The surface this nanobody covers is one face of a helix, together with the end of a nearby strand and the loop that follows it. It belongs to a Petrotoga protein annotated as containing a putative thiamin/hydroxymethyl pyrimidine-binding YkoF domain, and the sequence here may be just one domain.

Target sequence: MLDGTNNETKKVCDFSCSMALYPLGTDDYVRIISDAIIKLRELKNIEITVGKMNTVVKGSKEDIFKAMNLITDEAQKRGSFALNITISNVCGLT

Starting nanobody (VHH): QVQLQESGGGLVQAGGSLRLSCAASGNTRSIFLMGWYRQAPGKEREFVAAIDDDDSTLYADSVKGRFTISRDNAKNTVYLQMNSLKPEDTAVYYCASNYAGYWGQGTQVTVSS

Structure prediction before any mutation:
Amino acid sequence: MLDGTNNETKKVCDFSCSMALYPLGTDDYVRIISDAIIKLRELKNIEITVGKMNTVVKGSKEDIFKAMNLITDEAQKRGSFALNITISNVCGLT
Amino acid sequence: QVQLQESGGGLVQAGGSLRLSCAASGNTRSIFLMGWYRQAPGKEREFVAAIDDDDSTLYADSVKGRFTISRDNAKNTVYLQMNSLKPEDTAVYYCASNYAGYWGQGTQVTVSS
Repeated sequence: MLDGTNNETKKVCDFSCSMALYPLGTDDYVRIISDAIIKLRELKNIEITVGKMNTVVKGSKEDIFKAMNLITDEAQKRGSFALNITISNVCGLT
Repeated sequence: QVQLQESGGGLVQAGGSLRLSCAASGNTRSIFLMGWYRQAPGKEREFVAAIDDDDSTLYADSVKGRFTISRDNAKNTVYLQMNSLKPEDTAVYYCASNYAGYWGQGTQVTVSS
């Protein structure tokens, strides 16, 4: 079983969460996404990187799930949406 | 990373016009969306207009037909032409990039009746 290279390089860290929000059936998608990100920035213990294809949030498990609740609550106010989420606990350089 | 600097605000009579500018500096290659928000005293910040890297534009209903967003890629600058101004347009106008990932300091627009 012992593969020292994998065990030695694999670290448990804070969680990272990639979120891609897709407002559906609306021309108002820029506003919806922007409003959600504005609310997300109010969270104190997360690191946020806004990209063209997604927004990556890094933080504790608790804070990552707070971020998911917040994004879905904000998007729900404006209509239908899809949200693609990937969560990882494996650290990497960002 | 990205710094945004607004200019062009001021005092104008109702029915008048102003043009706001937002100059971007720093890692401007990362910018895929530029836009404007505004915040009146005692109110939440609200979306005004945005333009993406394909020159597609989006406007809040309250400003459609009166405001025009445009950009000059060579200068990394976005403009907001505001025509037929109304007292309810009075606010601090903020430039924002990448779905509000970066903000400027804001510029005051005051429309008197």

All structures and changes in binding below come from computation, with nothing measured at the bench. Residues are numbered sequentially along each chain, without an antibody numbering scheme. Replacements are always in the binder, and each mutant is compared with the baseline, the best design up to that point. The first baseline is the starting nanobody, which has no reliable pose on the target.

## Mutant 1: Phe32Trp and Tyr99Ala

Combining Phe32Trp in CDR1 with Tyr99Ala in CDR3 reduces predicted binding. One aromatic side chain grows and another is cut back to a methyl group, but neither design docks convincingly, so contacts cannot explain the loss.

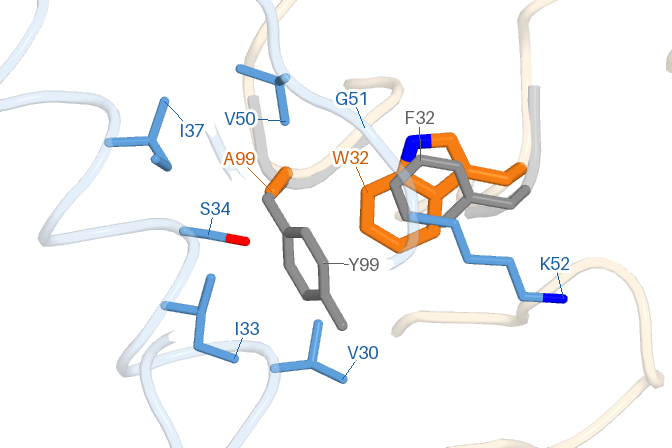
Phe32Trp and Tyr99Ala, with old side chains in gray, new ones in orange and target residues, including Ile33, Val50 and Lys52, in blue. The close-ups each come from a single predicted structure, whose polar contacts are dashed; some don't hold up in repeat predictions, and the text doesn't count them.

## Mutant 2: Phe32Met

Phe32Met alone also gives a poorer predicted binder. A flexible chain may be a poor substitute for the flat ring in CDR1, though there is still no dependable pose to check this against.

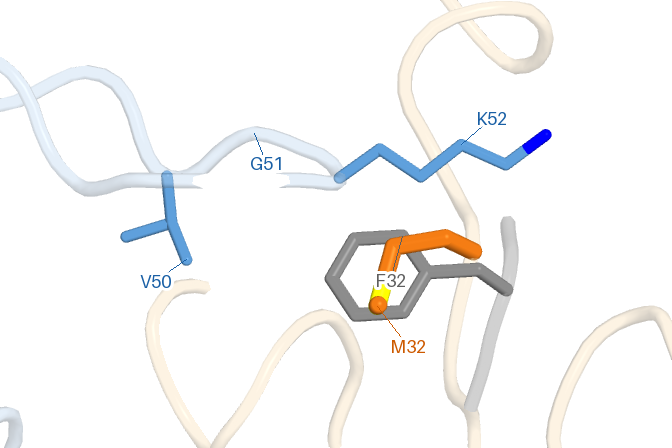
Phe32Met with target Val50, Gly51 and Lys52.

## Mutant 3: Asp52Gly

With Asp52Gly in CDR2, predicted binding is essentially unchanged. Removing the acidic side chain leaves the placement unresolved, and the aspartate stays.

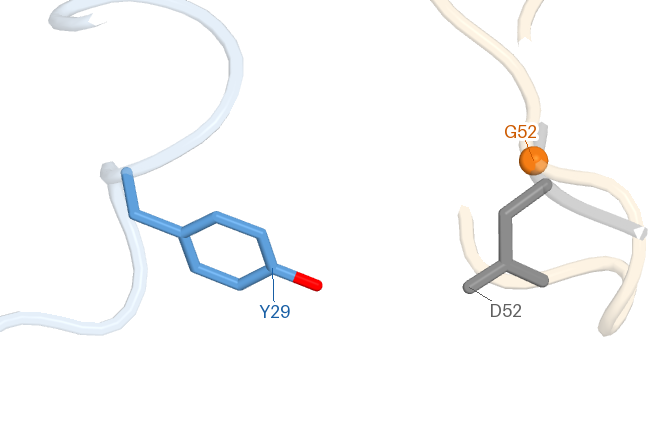
Asp52Gly with target Tyr29.

## Mutant 4: Tyr99His

Tyr99His makes little difference to predicted binding. The smaller, more polar ring brings no trustworthy pose either, so the starting design remains the baseline.

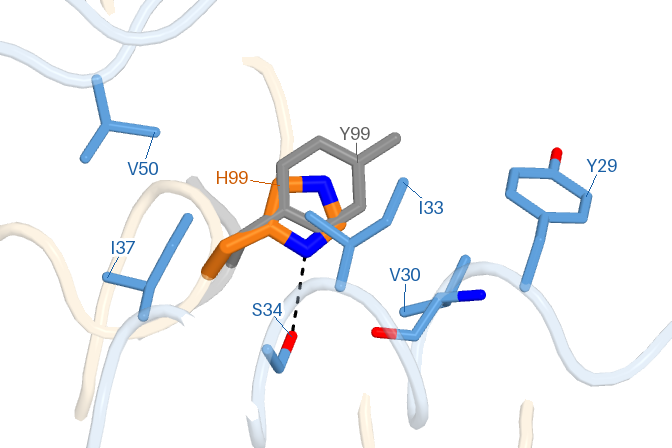
Tyr99His with target residues including Val30, Ile33 and Ile37.

## Mutant 5: Leu58Tyr

Leu58Tyr in CDR2 improves predicted binding and is kept. The nanobody now takes a defined position, with Tyr58 lying against target Tyr29 and Val30 and hydrogen bonding to Tyr29. A broad ring probably covers this end of the helix better than branched leucine does.

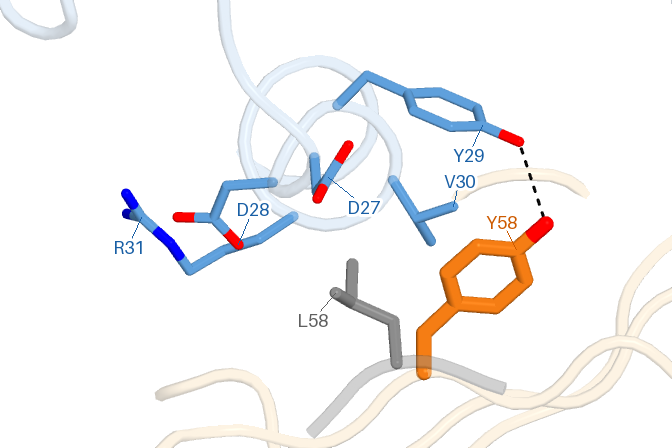
Leu58Tyr with the target stretch from Asp27 to Arg31.

## Mutant 6: Phe32Gln

Predicted binding is reduced by Phe32Gln. In the baseline, Phe32 rests against Gly51 and Lys52 of the target loop, whereas the mutant's pose is uncertain. Glycine leaves backbone exposed for a ring to lie on, and polar glutamine probably cannot match that fit.

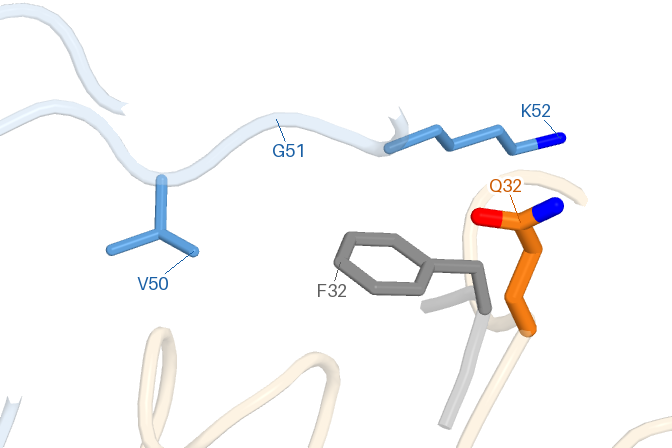
Phe32Gln with target Val50, Gly51 and Lys52.

## Mutant 7: Phe32Leu, Leu33His and Tyr99Asn

Phe32Leu and Leu33His in CDR1, together with Tyr99Asn, make a far poorer predicted binder, with no settled pose. In the baseline, Leu33 only grazes target Val30, but Tyr99 spreads over target Val30, Ile33, Ser34, Ile37 and Val50. Asparagine looks too short and polar for this mostly hydrophobic patch, although the Phe32 ring goes at the same time and the effects cannot be separated.

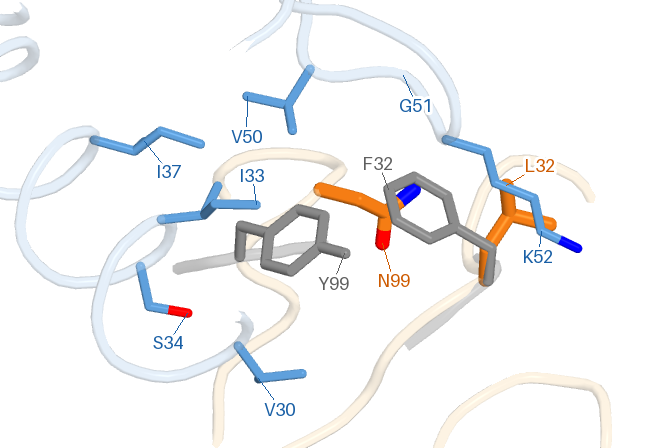
Tyr99Asn and Phe32Leu laid onto the earlier pose, with target residues including Ile33, Ile37 and Lys52.

## Mutant 8: Ala100Gly

Ala100Gly in CDR3 yields a better predicted binder and a new baseline. Alanine sits against target Ile38, while glycine makes a backbone hydrogen bond to target Arg41. Losing the methyl group plausibly gives the loop room or flexibility to turn its backbone toward the arginine.

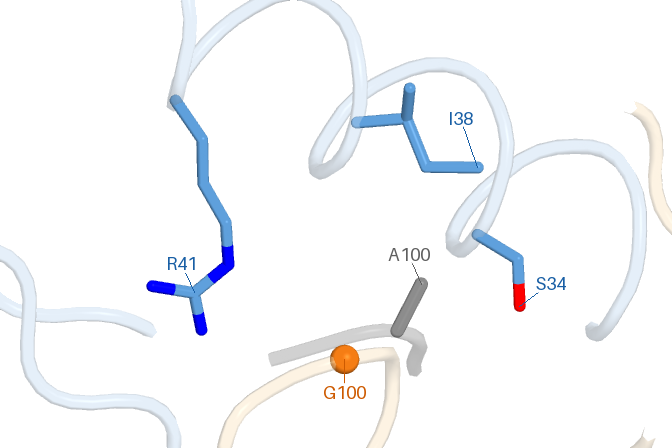
Ala100Gly with target Ser34, Ile38 and Arg41.

## Mutant 9: Asp53Glu, Tyr99Trp and Gly101Ala

Asp53Glu in CDR2, with Tyr99Trp and Gly101Ala in CDR3, reduces predicted binding. Glu53 keeps the salt bridge to target Lys52, Trp99 covers the same residues as tyrosine, and Ala101 only brushes target Arg41 and Val50. Such similar contacts do not explain the loss, and none of the replacements is kept.

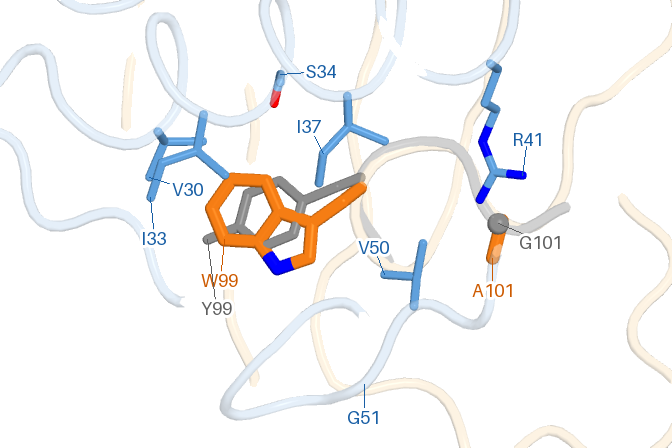
Tyr99Trp and Gly101Ala with target residues including Ile37, Arg41 and Val50.

## Mutant 10: Tyr59Ser and Gly101Asp

Predicted binding is improved by Tyr59Ser in CDR2 plus Gly101Asp, and both carry forward. Position 59 skims target Asp28 before and after. Position 101, however, goes from a glancing contact with target Arg41 to a salt bridge. That charge pairing is the likelier source of the gain, though neither replacement is tested alone.

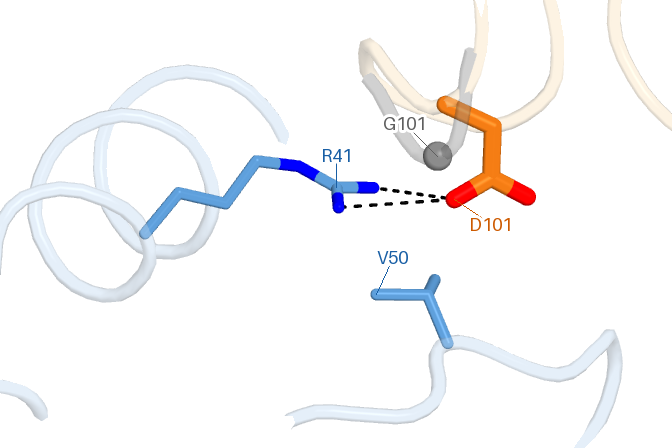
Gly101Asp with target Arg41 and Val50.

## Mutant 11: Asp54Glu

Asp54Glu in CDR2 leaves predicted binding about the same and is not adopted. Aspartate has no consistent target contact, and the longer glutamate only just reaches target Lys52, without forming a salt bridge.

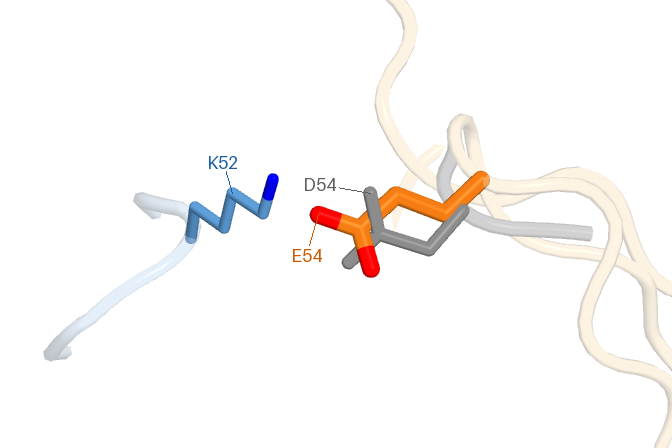
Asp54Glu with target Lys52.

## Mutant 12: Tyr99Arg

Tyr99Arg improves predicted binding and joins the baseline. Like the tyrosine it replaces, Arg99 lies across target Ile33, Ser34, Ile37 and Val50, with its backbone hydrogen bonded to target Arg41. It also gains a hydrogen bond to Ser34. Its methylene groups seem to serve the hydrophobic patch while it offers the serine a polar partner. The gain comes despite losses in the binder framework, where Tyr37 gives up its hydrogen bond to target Ser34 and Phe47 its packing against target Val30.

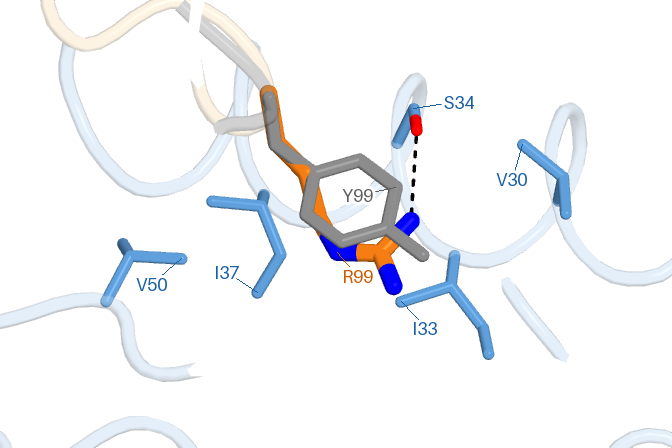
Tyr99Arg with target Val30, Ile33, Ser34, Ile37 and Val50.

## Mutant 13: Gly100Glu

Gly100Glu sharply reduces predicted binding. The baseline glycine hydrogen bonds to target Arg41 through its backbone, but the mutant cannot be placed reliably. An acid near arginine sounds attractive, yet glycine also beats alanine here, which suggests that this loop accommodates a side chain poorly.

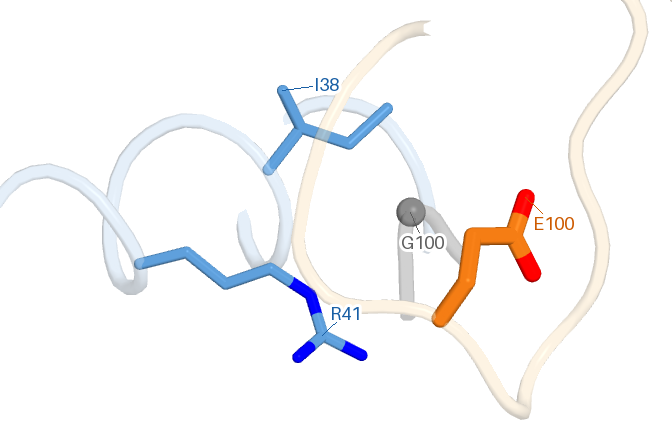
Gly100Glu laid onto the earlier pose, with target Ile38 and Arg41.

## Mutant 14: Leu33Asp, Tyr58Met and Gly100His

The mutant carrying Leu33Asp, Tyr58Met and Gly100His is a much poorer predicted binder and loses its defined pose. Each replacement could contribute. Asp33 puts a charge where leucine now packs against target Val30, Met58 removes the ring covering target Tyr29 and Val30, and His100 adds bulk where the backbone meets target Arg41.

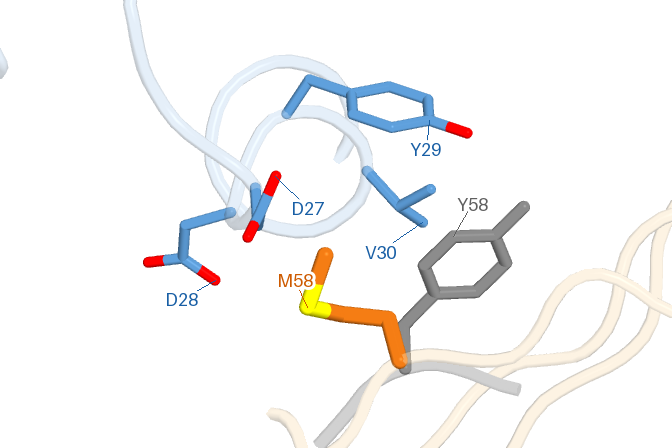
Tyr58Met with target Asp27, Asp28, Tyr29 and Val30.

## Mutant 15: Tyr58Phe and Arg99Leu

Predicted binding is greatly reduced when Tyr58Phe is paired with Arg99Leu. Phe58 keeps the ring packing but loses the hydrogen bond to target Tyr29. Leu99 still meets target Ser34, Ile37 and Arg41, but no longer covers Ile33 or Val50 or hydrogen bonds to Ser34. Binder Leu33 also comes away from target Val30, and the return of the framework contacts lost in mutant 12 does not compensate. Leucine may be too short to span the patch, though this pair alone cannot establish that.

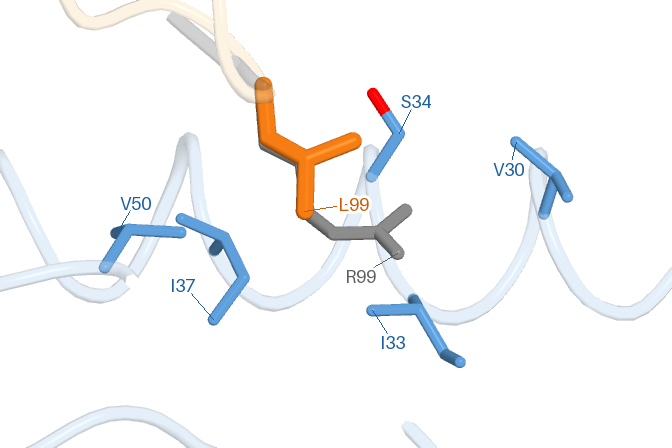
Arg99Leu with target Val30, Ile33, Ser34, Ile37 and Val50.

## Mutant 16: Met34Ile, Asp54Glu and Tyr58Phe

Met34Ile in CDR1, combined with Asp54Glu and Tyr58Phe, gives a better predicted binder, and all three are kept. Binder position 34 has no lasting target contact in either form. Glu54 now forms a salt bridge with target Lys52, Phe58 covers target Tyr29 and Val30 without the hydrogen bond, and binder Phe47 returns to Val30.

No single replacement can take the credit, especially as Asp54Glu is neutral on an earlier baseline. The Tyr58 hydroxyl does appear dispensable here, which points to Arg99Leu as the likelier problem in mutant 15.

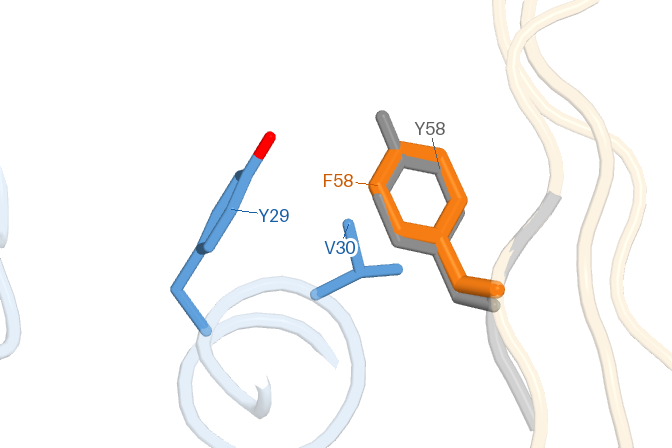
Tyr58Phe with target Tyr29 and Val30.

## The best design and what the target favors

Mutant 16 is the best design, and a far better predicted binder than the start. It has a confidently modelled interface and carries Met34Ile, Asp54Glu, Leu58Phe, Tyr59Ser, Tyr99Arg, Ala100Gly and Gly101Asp.

Final sequence: QVQLQESGGGLVQAGGSLRLSCAASGNTRSIFLIGWYRQAPGKEREFVAAIDDEDSTFSADSVKGRFTISRDNAKNTVYLQMNSLKPEDTAVYYCASNRGDYWGQGTQVTVSS

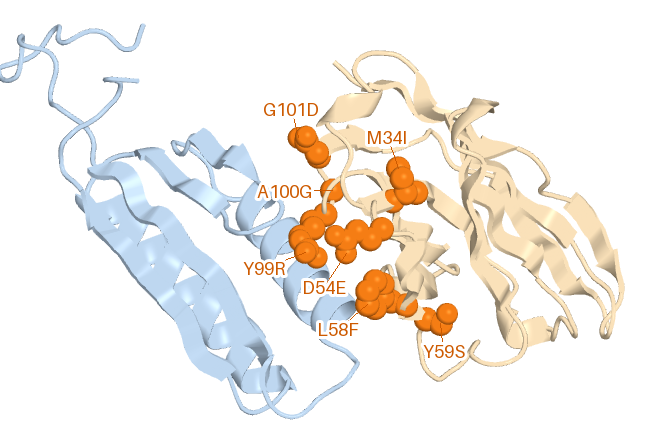
The whole final complex, with the target in pale blue, the binder in pale orange and side chains that differ from the start as orange spheres.

The predictions favor hydrophobic coverage of the helix and strand, with acidic side chains at the positively charged edges. Binder position 58 does best with an aromatic ring over target Tyr29 and Val30, and position 32 with phenylalanine against target Val50, Gly51 and Lys52. Position 99 favors arginine, which spans the patch between helix and strand while hydrogen bonding to target Ser34. Around these, binder Leu33 and Phe47 cover target Val30, and framework Tyr37 and Trp103 cover target Ile38.

At the edges, binder Asp53 and Glu54 pair with target Lys52, and binder Asp101 with target Arg41, which also hydrogen bonds to the CDR3 backbone from Asn98 to Gly100. The predictions argue against replacing Phe32 or putting a side chain at position 100, even one of complementary charge. More tentatively, since the evidence comes from combined replacements, they also disfavor short side chains at 99 and polar ones at 33.